# Editing a minibinder against a bacterial cyclic nucleotide-binding protein

The surface that the binder covers on this bacterial cyclic nucleotide-binding protein is mostly helical: a long strip of hydrophobic side chains, interrupted by an arginine and bordered by a loop with several charges. The 70-residue minibinder lays two helices along it.

Target sequence: MTSRLQEAEVIVWDRLSPFGQAQSFRRHNTIYTPTQPAQTLYLLMSGQVGLHLASREGRLLTMRVVEERQAFGLSVFERDATYDTFAEALTPVRVLAVPRSEVLQAMAEDGTLAMAMLELLGQQRMIVSRRIEEVAFKSVPARLASVLLEMSETQQVAAPQPNRLPRRTHQQLADMINAYRETVTKVINQFRDARLLDVDSSGITLLNPSRLRELAQS

Starting binder sequence: MTPEQVKKRLAEIQRKLDKNFGKIEKGIAVMIATPLGSPESIEGFKKVVKAFDKIKKNFRQLQDLLLAAS

Here is the predicted structure of the unmutated complex.
């Protein structure tokens, strides 16, 4: 989070938290849905909240994980809006729920708050735009190759075989690269057939890191 | 969509967002530069609220593009 964004979150919290009403959610509870009118801005007191889009197939794409002291529910600025995403409690969550009317009144009285809100919308814009670029320009094979190389390069302990990675399920890899497990399974098999990696009961061996690097950049 | 079609569409949406963000920023600058409750400050905020409505469409276009590219 940049210094400007961190400052914006502090401004929003300090100005709006006095108007917030405390609410709690259990893990996996839905806080709001895309069909719900955006009448509340939320300030996260504790826990983590996932903001998800639903694909046409019904799969959730996690756009952002909201951390403590951050605001979410930014669609509240728009007169005729529903929320843009699902909001899910990933852990037990406590929030301050600020009514839209209080948000707008505070912004009308405080241009610094209004500027902080614009910064938060700018962050949202950048997150979505970055995700579009990743999905559009990196295929699942490229994303998988990229994450495997990253894991190899960032190991904390010197492994006896530096191209040897710990065991990962196909679902774990899918979650890391935002793909379907079945697609990861197909790509892993393609990589094995091409002699780029091998998988056994204890882990993954990168057989051709140079070739994987070429795929990651494609 | 091809990656090049996505890139072109994304750039189009980003240009619209740049324009509308600029309008919001200008309105807020007027609010900061004028006394609270003055006619200028009130009018500035009204323009800001209107411009937020305009960017809603652009954010929906970004989300639709992401889903189409996924």
């Amino acid at each position: 989070m940049t210094s400007r964004l961190q400052e914006a979150e502090v401004i929003v919290w300090d100005r709006l938290s006095p108007f917030g009403q405390a609410q709690s959610f259990r893990r996996h509870n839905t806080i709001y849905t895309p069909t719900q009118p955006a009448q509340t801005l939320y300030l996260l007191m504790s826990g983590q909240v996932g903001l998800h889009l639903a694909s046409r197939e019904g799969r959730l794409l996690t756009m952002r994980v909201v951390e403590e002291r951050q605001a979410f529910g930014l669609s509240v600025f728009e007169r005729d809006a529903t929320y843009d995403t699902f909001a899910e409690a990933l852990t037990p969550v406590r929030v301050l729920a600020v009514p839209r009317s209080e948000v707008l009144q505070a912004m009308a009285e405080d241009g610094t708050l209004a500027m902080a809100m614009l910064e938060l919308l700018g962050q949202q814009r950048m997150i979505v735009s970055r995700r579009i670029e990743e999905v559009a320009f990196k295929s699942v094979p490229a994303r998988l190759a990229s994450v495997l190389l990253e894991m190899s390069e960032t190991q904390q302990v010197a492994a006896p075989q530096p191209n040897r990675l710990p065991r990962r399920t196909h679902q774990q890899l899918a979650d890391m690269i935002n793909a379907y497990r079945e697609t990861v399974t197909k790509v892993i098999n393609q990589f094995r057939d091409a002699r780029l990696l091998d998988v056994d009961s204890s882990g993954i061996t990168l057989l051709n890191p140079s070739r994987l690097r070429e795929l990651a950049q494609s | 969509m091809t990656p090049e079609q996505v890139k072109k569409r994304l750039a189009e949406i980003q240009r619209k967002l740049d324009k509308n963000f600029g309008k919001i920023e200008k309105g807020i600058a007027v609010m900061i530069a004028t006394p609270l409750g003055s006619p200028e400050s009130i009018e500035g905020f009204k323009k800001v609220v209107k411009a937020f409505d305009k960017i809603k469409k652009n954010f929906r276009q970004l989300q639709d593009l992401l889903l189409a590219a996924s």

Every effect comes from comparing predicted interfaces, so structures and outcomes alike are computed, not measured. Each round edits the parent, meaning the best design so far.

## Round 1: serine 41 to tyrosine

Ser41, on the binder's second helix, has no consistent contact with the target. True or false: the tyrosine variant binds less tightly than the starting design.

False; it is predicted to bind more tightly, and it becomes the parent. Tyr41 rests against target Ala108 and hydrogen bonds to the backbone there and at Asp110, while binder Met31 loses touch with Ala108. The longer side chain probably bridges a gap that serine cannot span.

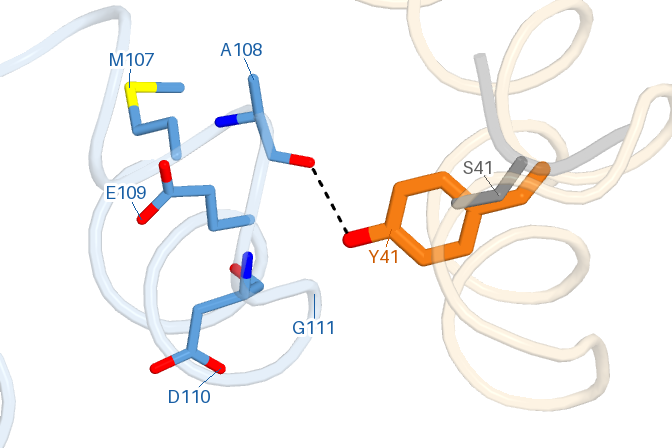
Serine 41 to tyrosine, with the old side chain gray, the new one orange, and target Met107 through Gly111 blue. In every panel, a dashed line is a polar contact in that particular model; the discussion ignores those that don't recur across predictions.

## Round 2: leucine 17 to phenylalanine and methionine 31 to phenylalanine

On the binder's first helix, Leu17 touches target Arg125 and Met31 touches target Gly111. Should this pair of edits be considered a downgrade from the parent?

Yes, a large predicted downgrade, so neither is kept. Both rings retain the old contacts, and Phe17 adds target Gly122. However, binder Gln14 loses its hydrogen bonds to Arg125, and binder Glu25 sits near the like charge of target Glu119. Added bulk may displace the helix, though neither edit can be blamed alone.

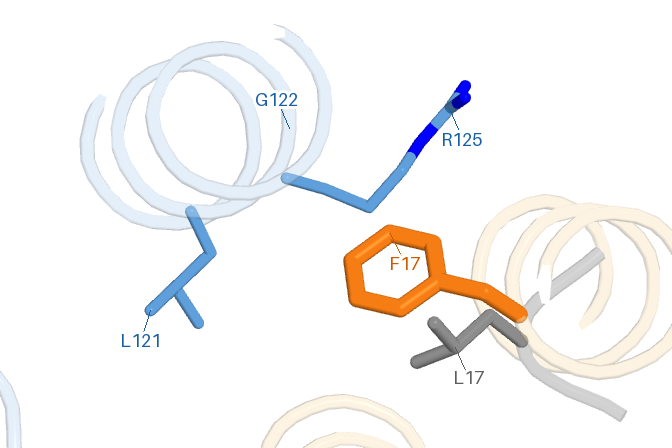
Leucine 17 to phenylalanine, beside target Leu121, Gly122 and Arg125.

## Round 3: phenylalanine 52 to valine and leucine 65 to glycine

On the binder's second helix, Phe52 lies against target Phe77, Met107 and Leu121, and Leu65 against target Ile132. Does binding get worse or better with these edits?

Much worse, according to the prediction, and the parent stays. The variant cannot be placed reliably on the target, so its contacts are unknown. Both edits remove hydrophobic surface, and glycine tends to loosen helices, but this round cannot separate those possible causes.

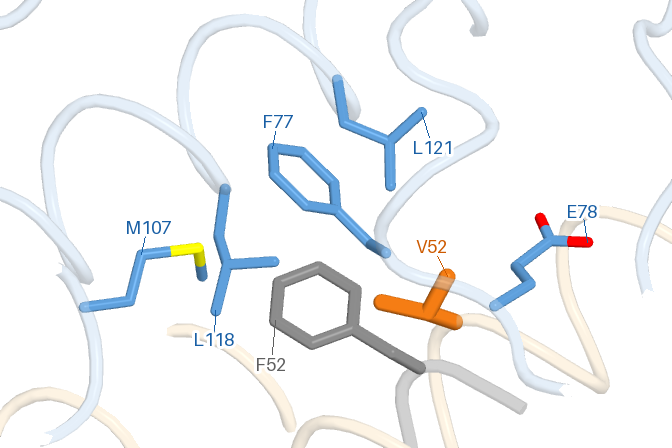
Phenylalanine 52 to valine, with target Phe77, Glu78, Met107, Leu118 and Leu121.

## Round 4: phenylalanine 45 to tyrosine

Phe45, on the binder's second helix, contacts target Met107 and Ala108. Is adding a hydroxyl affinity-enhancing, affinity-reducing or affinity-neutral?

Affinity-neutral, as modelled, so the parent keeps phenylalanine. Tyr45 stays on Ala108 but leaves Met107 and gains no hydrogen bond to the target. Either ring seems adequate here.

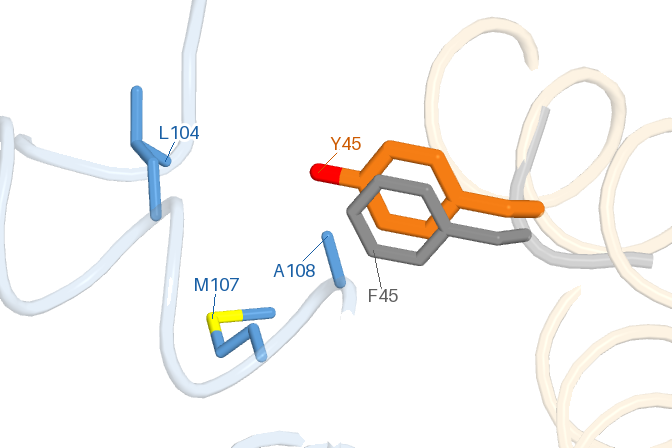
Phenylalanine 45 to tyrosine, near target Leu104, Met107 and Ala108.

## Round 5: leucine 65 to alanine

Leu65 meets target Ile132 near the end of the binder's second helix. Does alanine here improve binding?

No, predicted binding is far worse, and the edit is dropped. As with the variant carrying glycine here, no dependable arrangement of the complex emerges. Alanine suits helices well, so the likely cost is the missing leucine side chain, which may both cover Ile132 and support the binder's own fold.

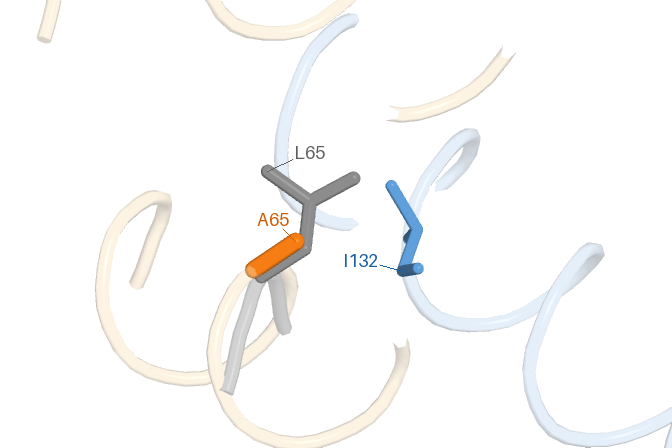
Leucine 65 to alanine, next to target Ile132.

## Round 6: leucine 62 to methionine

One turn earlier, binder Leu62 sits against target Val128 and Ile132. True or false: the methionine variant binds less tightly than the parent.

False; computed binding is roughly equal, and leucine stays. Met62 holds both contacts and adds target Ser129, while binder Leu67 reaches target Leu53. A flexible hydrophobic side chain of similar size apparently does the same job.

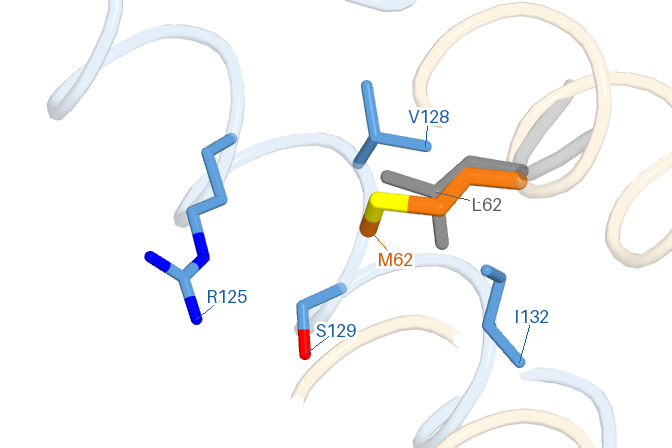
Leucine 62 to methionine, with target Arg125, Val128, Ser129 and Ile132.

## Round 7: leucine 17 to aspartate and phenylalanine 52 to isoleucine

Binder Leu17 leans on target Arg125, and binder Phe52 spans target Phe77, Met107 and Leu121. Should we count this variant as a downgrade?

Yes, the prediction is a steep downgrade, and both edits are discarded. Asp17 forms a salt bridge with Arg125, but binder Asp18 loses its own, and binder Gln14 loses its hydrogen bonds to that arginine. Ile52 keeps only Phe77. Either the disturbed polar network or the thinner packing could be responsible.

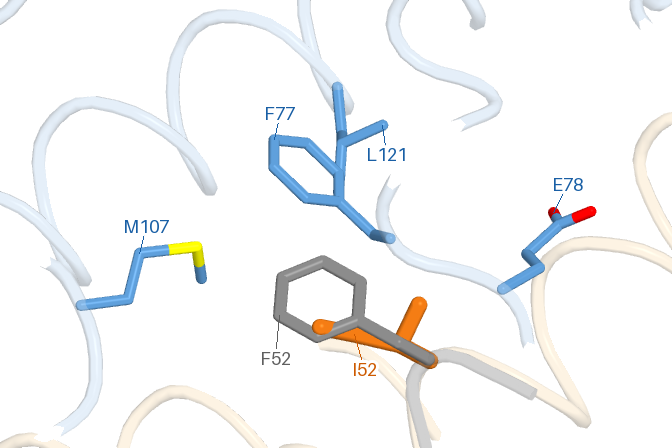
Phenylalanine 52 to isoleucine, among target Phe77, Glu78, Met107 and Leu121.

## Round 8: phenylalanine 21 to tyrosine

Phe21, on the binder's first helix, nestles among target Leu118, Leu121, Gly122 and Arg125. Can you tell whether binding gets worse or better with tyrosine?

Worse, by prediction, so phenylalanine remains. Tyr21 keeps those neighbors and hydrogen bonds to the backbone of Leu121 and Gly122, while distant binder Leu66 loses target Leu61. The contacts do not readily explain the decline. Burying a hydroxyl may cost more than its hydrogen bonds repay.

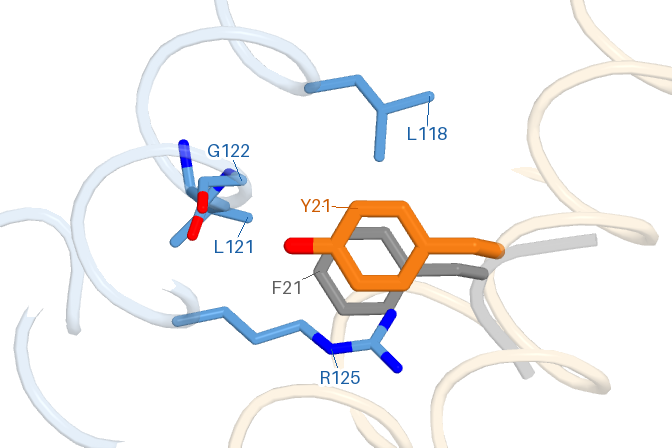
Phenylalanine 21 to tyrosine, against target Leu118, Leu121, Gly122 and Arg125.

## Round 9: aspartate 18 to glutamine

Asp18, on the binder's first helix, forms a salt bridge with target Arg125. How would you categorize this edit: affinity-enhancing, affinity-reducing or affinity-neutral?

Strongly affinity-reducing in the prediction, and it is not kept. Gln18 only grazes target Met126. The salt bridge is gone, and binder Gln14 and Phe21 also lose their interactions with Arg125. This suggests that the negative charge holds the arginine where other binder residues can engage it.

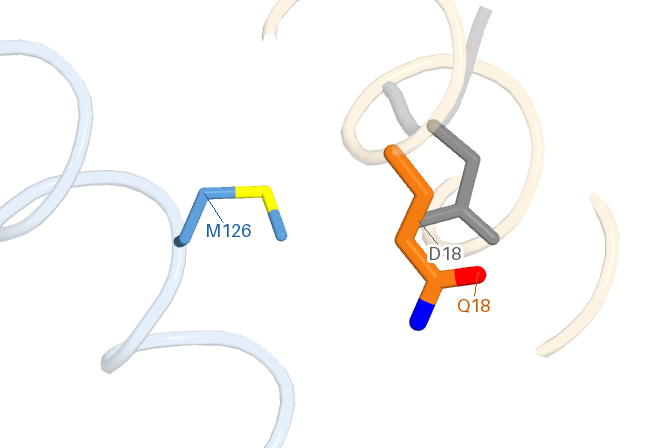
Aspartate 18 to glutamine near target Met126, with the old binder laid onto the new pose.

## Round 10: phenylalanine 52 to valine

Binder Phe52, which touches target Phe77, Met107 and Leu121, now changes by itself. Does valine make the binder hold on better?

No, it is predicted to bind worse, and the parent stands. Val52 touches target Phe77 and Glu78 but, like isoleucine, misses Met107 and Leu121. These shorter, branched side chains probably lack the reach to cover the whole hydrophobic patch.

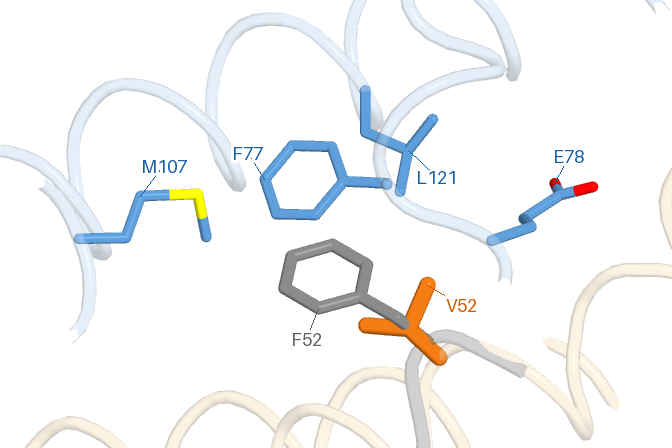
Phenylalanine 52 to valine, beside target Phe77, Glu78, Met107 and Leu121.

## Round 11: proline 3 to threonine

Pro3, at the start of the binder's first helix, touches target Phe137. True or false: the threonine variant binds less tightly than the parent.

False; predicted binding is about level, so proline stays. Thr3 keeps the Phe137 contact and hydrogen bonds to the backbone of target Ala136. At this edge of the interface, competition from water may leave such a bond worth little.

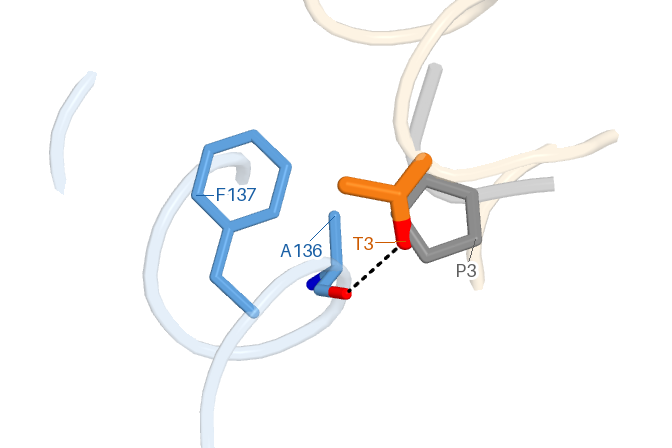
Proline 3 to threonine, with target Ala136 and Phe137.

## Round 12: phenylalanine 59 to isoleucine

Phe59, on the binder's second helix, contacts target Leu121, Gln124 and Arg125. Should the isoleucine variant be considered a downgrade?

No, it is a predicted upgrade and becomes the parent. Ile59 itself touches only Gln124, but binder Phe52 gains target Met117 and Leu118, and binder Lys56 gains target Leu74. Some first-helix contacts lapse, including binder Ile32 with target Gly111. The smaller side chain may let the second helix settle more snugly.

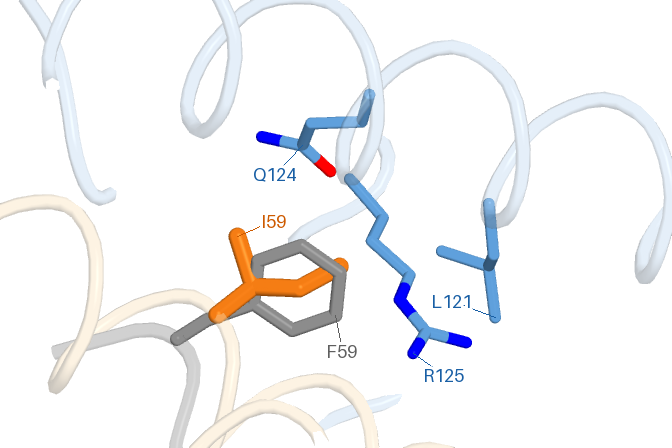
Phenylalanine 59 to isoleucine, near target Leu121, Gln124 and Arg125.

## Round 13: arginine 60 to leucine

Binder Arg60 faces the target's charged loop, touching Glu78 and Asp84, with a salt bridge to Glu78 and a hydrogen bond to the Thr82 backbone. Does binding get worse or better with leucine?

Worse, as computed, so arginine is retained. Leu60 keeps only the Asp84 contact. It offers neither a positive charge nor a side-chain hydrogen bond donor, which probably makes it a poor partner for this loop.

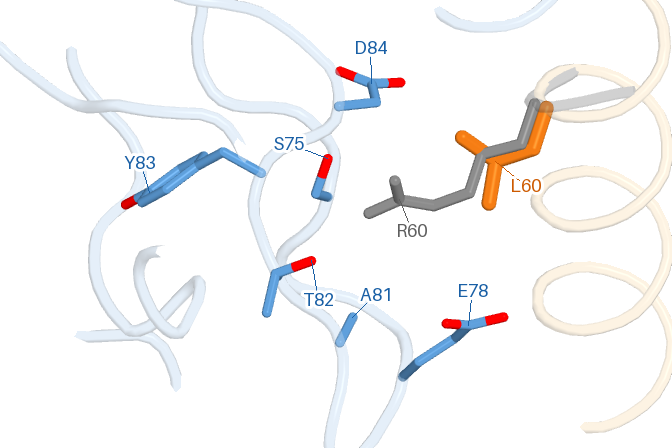
Arginine 60 to leucine, with target residues including Glu78, Thr82 and Asp84.

## Round 14: isoleucine 24 to alanine and isoleucine 32 to leucine

On the binder's first helix, Ile24 touches target Leu118, while Ile32 now has no regular target partner. Is this pair affinity-enhancing, affinity-reducing or affinity-neutral?

Affinity-enhancing, by prediction, and both edits join the parent. Ala24 still touches Leu118, binder Ile28 regains contact with it, and Leu32 reaches target Gly111. A closer fit could explain the gain, as could the stronger helix preference of alanine and leucine. Neither edit is tested alone, so the credit belongs to the pair.

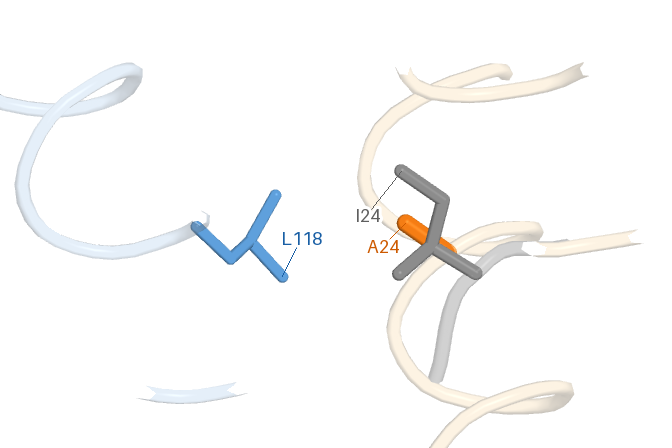
Isoleucine 24 to alanine, beside target Leu118.

## Round 15: glutamine 63 to asparagine

Gln63, on the binder's second helix, touches target Leu53, Asp84 and Val128 and hydrogen bonds to Asp84. Does the shorter amide improve binding?

No, modelled binding stays about the same, and glutamine remains. Asn63 keeps only Leu53, which suggests that the other contacts contribute little.

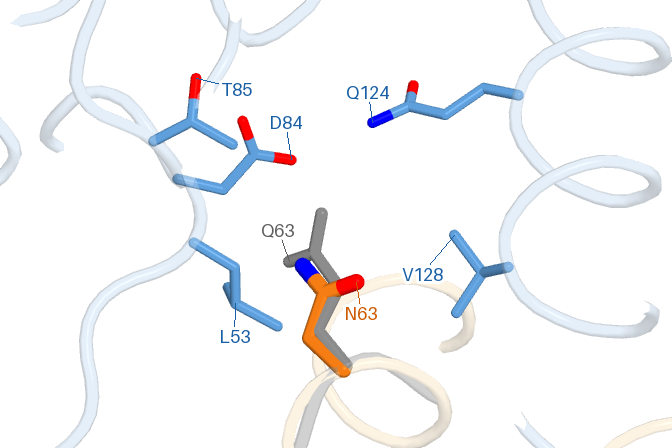
Glutamine 63 to asparagine, with target Leu53, Asp84, Thr85, Gln124 and Val128.

## The resulting design

The best design overall comes from round 14 and is predicted to bind far better than the start. It carries serine 41 to tyrosine, phenylalanine 59 to isoleucine, isoleucine 24 to alanine and isoleucine 32 to leucine.

Final binder sequence: MTPEQVKKRLAEIQRKLDKNFGKAEKGIAVMLATPLGSPEYIEGFKKVVKAFDKIKKNIRQLQDLLLAAS

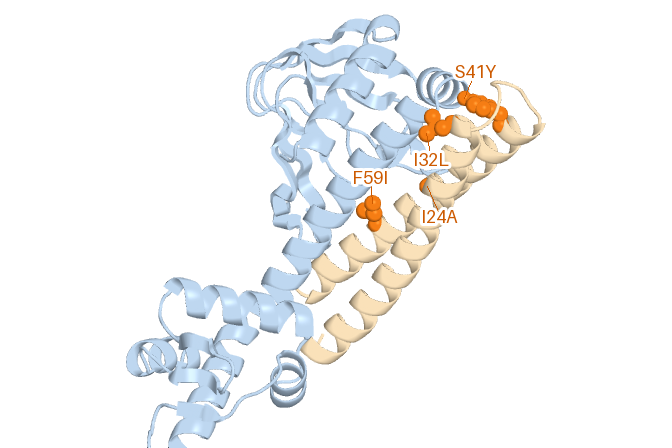
The final complex, with the target pale blue, the binder pale orange, and side chains that differ from the start as orange spheres.

## What this target wants from a binder

The predictions favor hydrophobic coverage of the target's helices: binder Phe21 around target Leu118 and Gly122, binder Phe52 across target Phe77, Met107 and Leu121, and binder Leu65 on target Ile132. They also favor matched charges, with binder Asp18, alongside Gln14, holding target Arg125, and binder Arg60 pairing with target Glu78.

Preferred size depends on location. The binder fares better with a tyrosine at 41 that reaches the target backbone, isoleucine in place of a ring at 59, and Ala24 together with Leu32. Its positions 3, 45, 62 and 63 tolerate the alternatives tried.

The predictions argue against shortening binder residues 52 or 65, adding a hydroxyl at 21, or removing the charge at 18 or 60. Replacing binder Leu17 also looks risky, although it changes only in pairs of edits. A new hydrogen bond or salt bridge does not guarantee better predicted binding, especially when it displaces the network around target Arg125.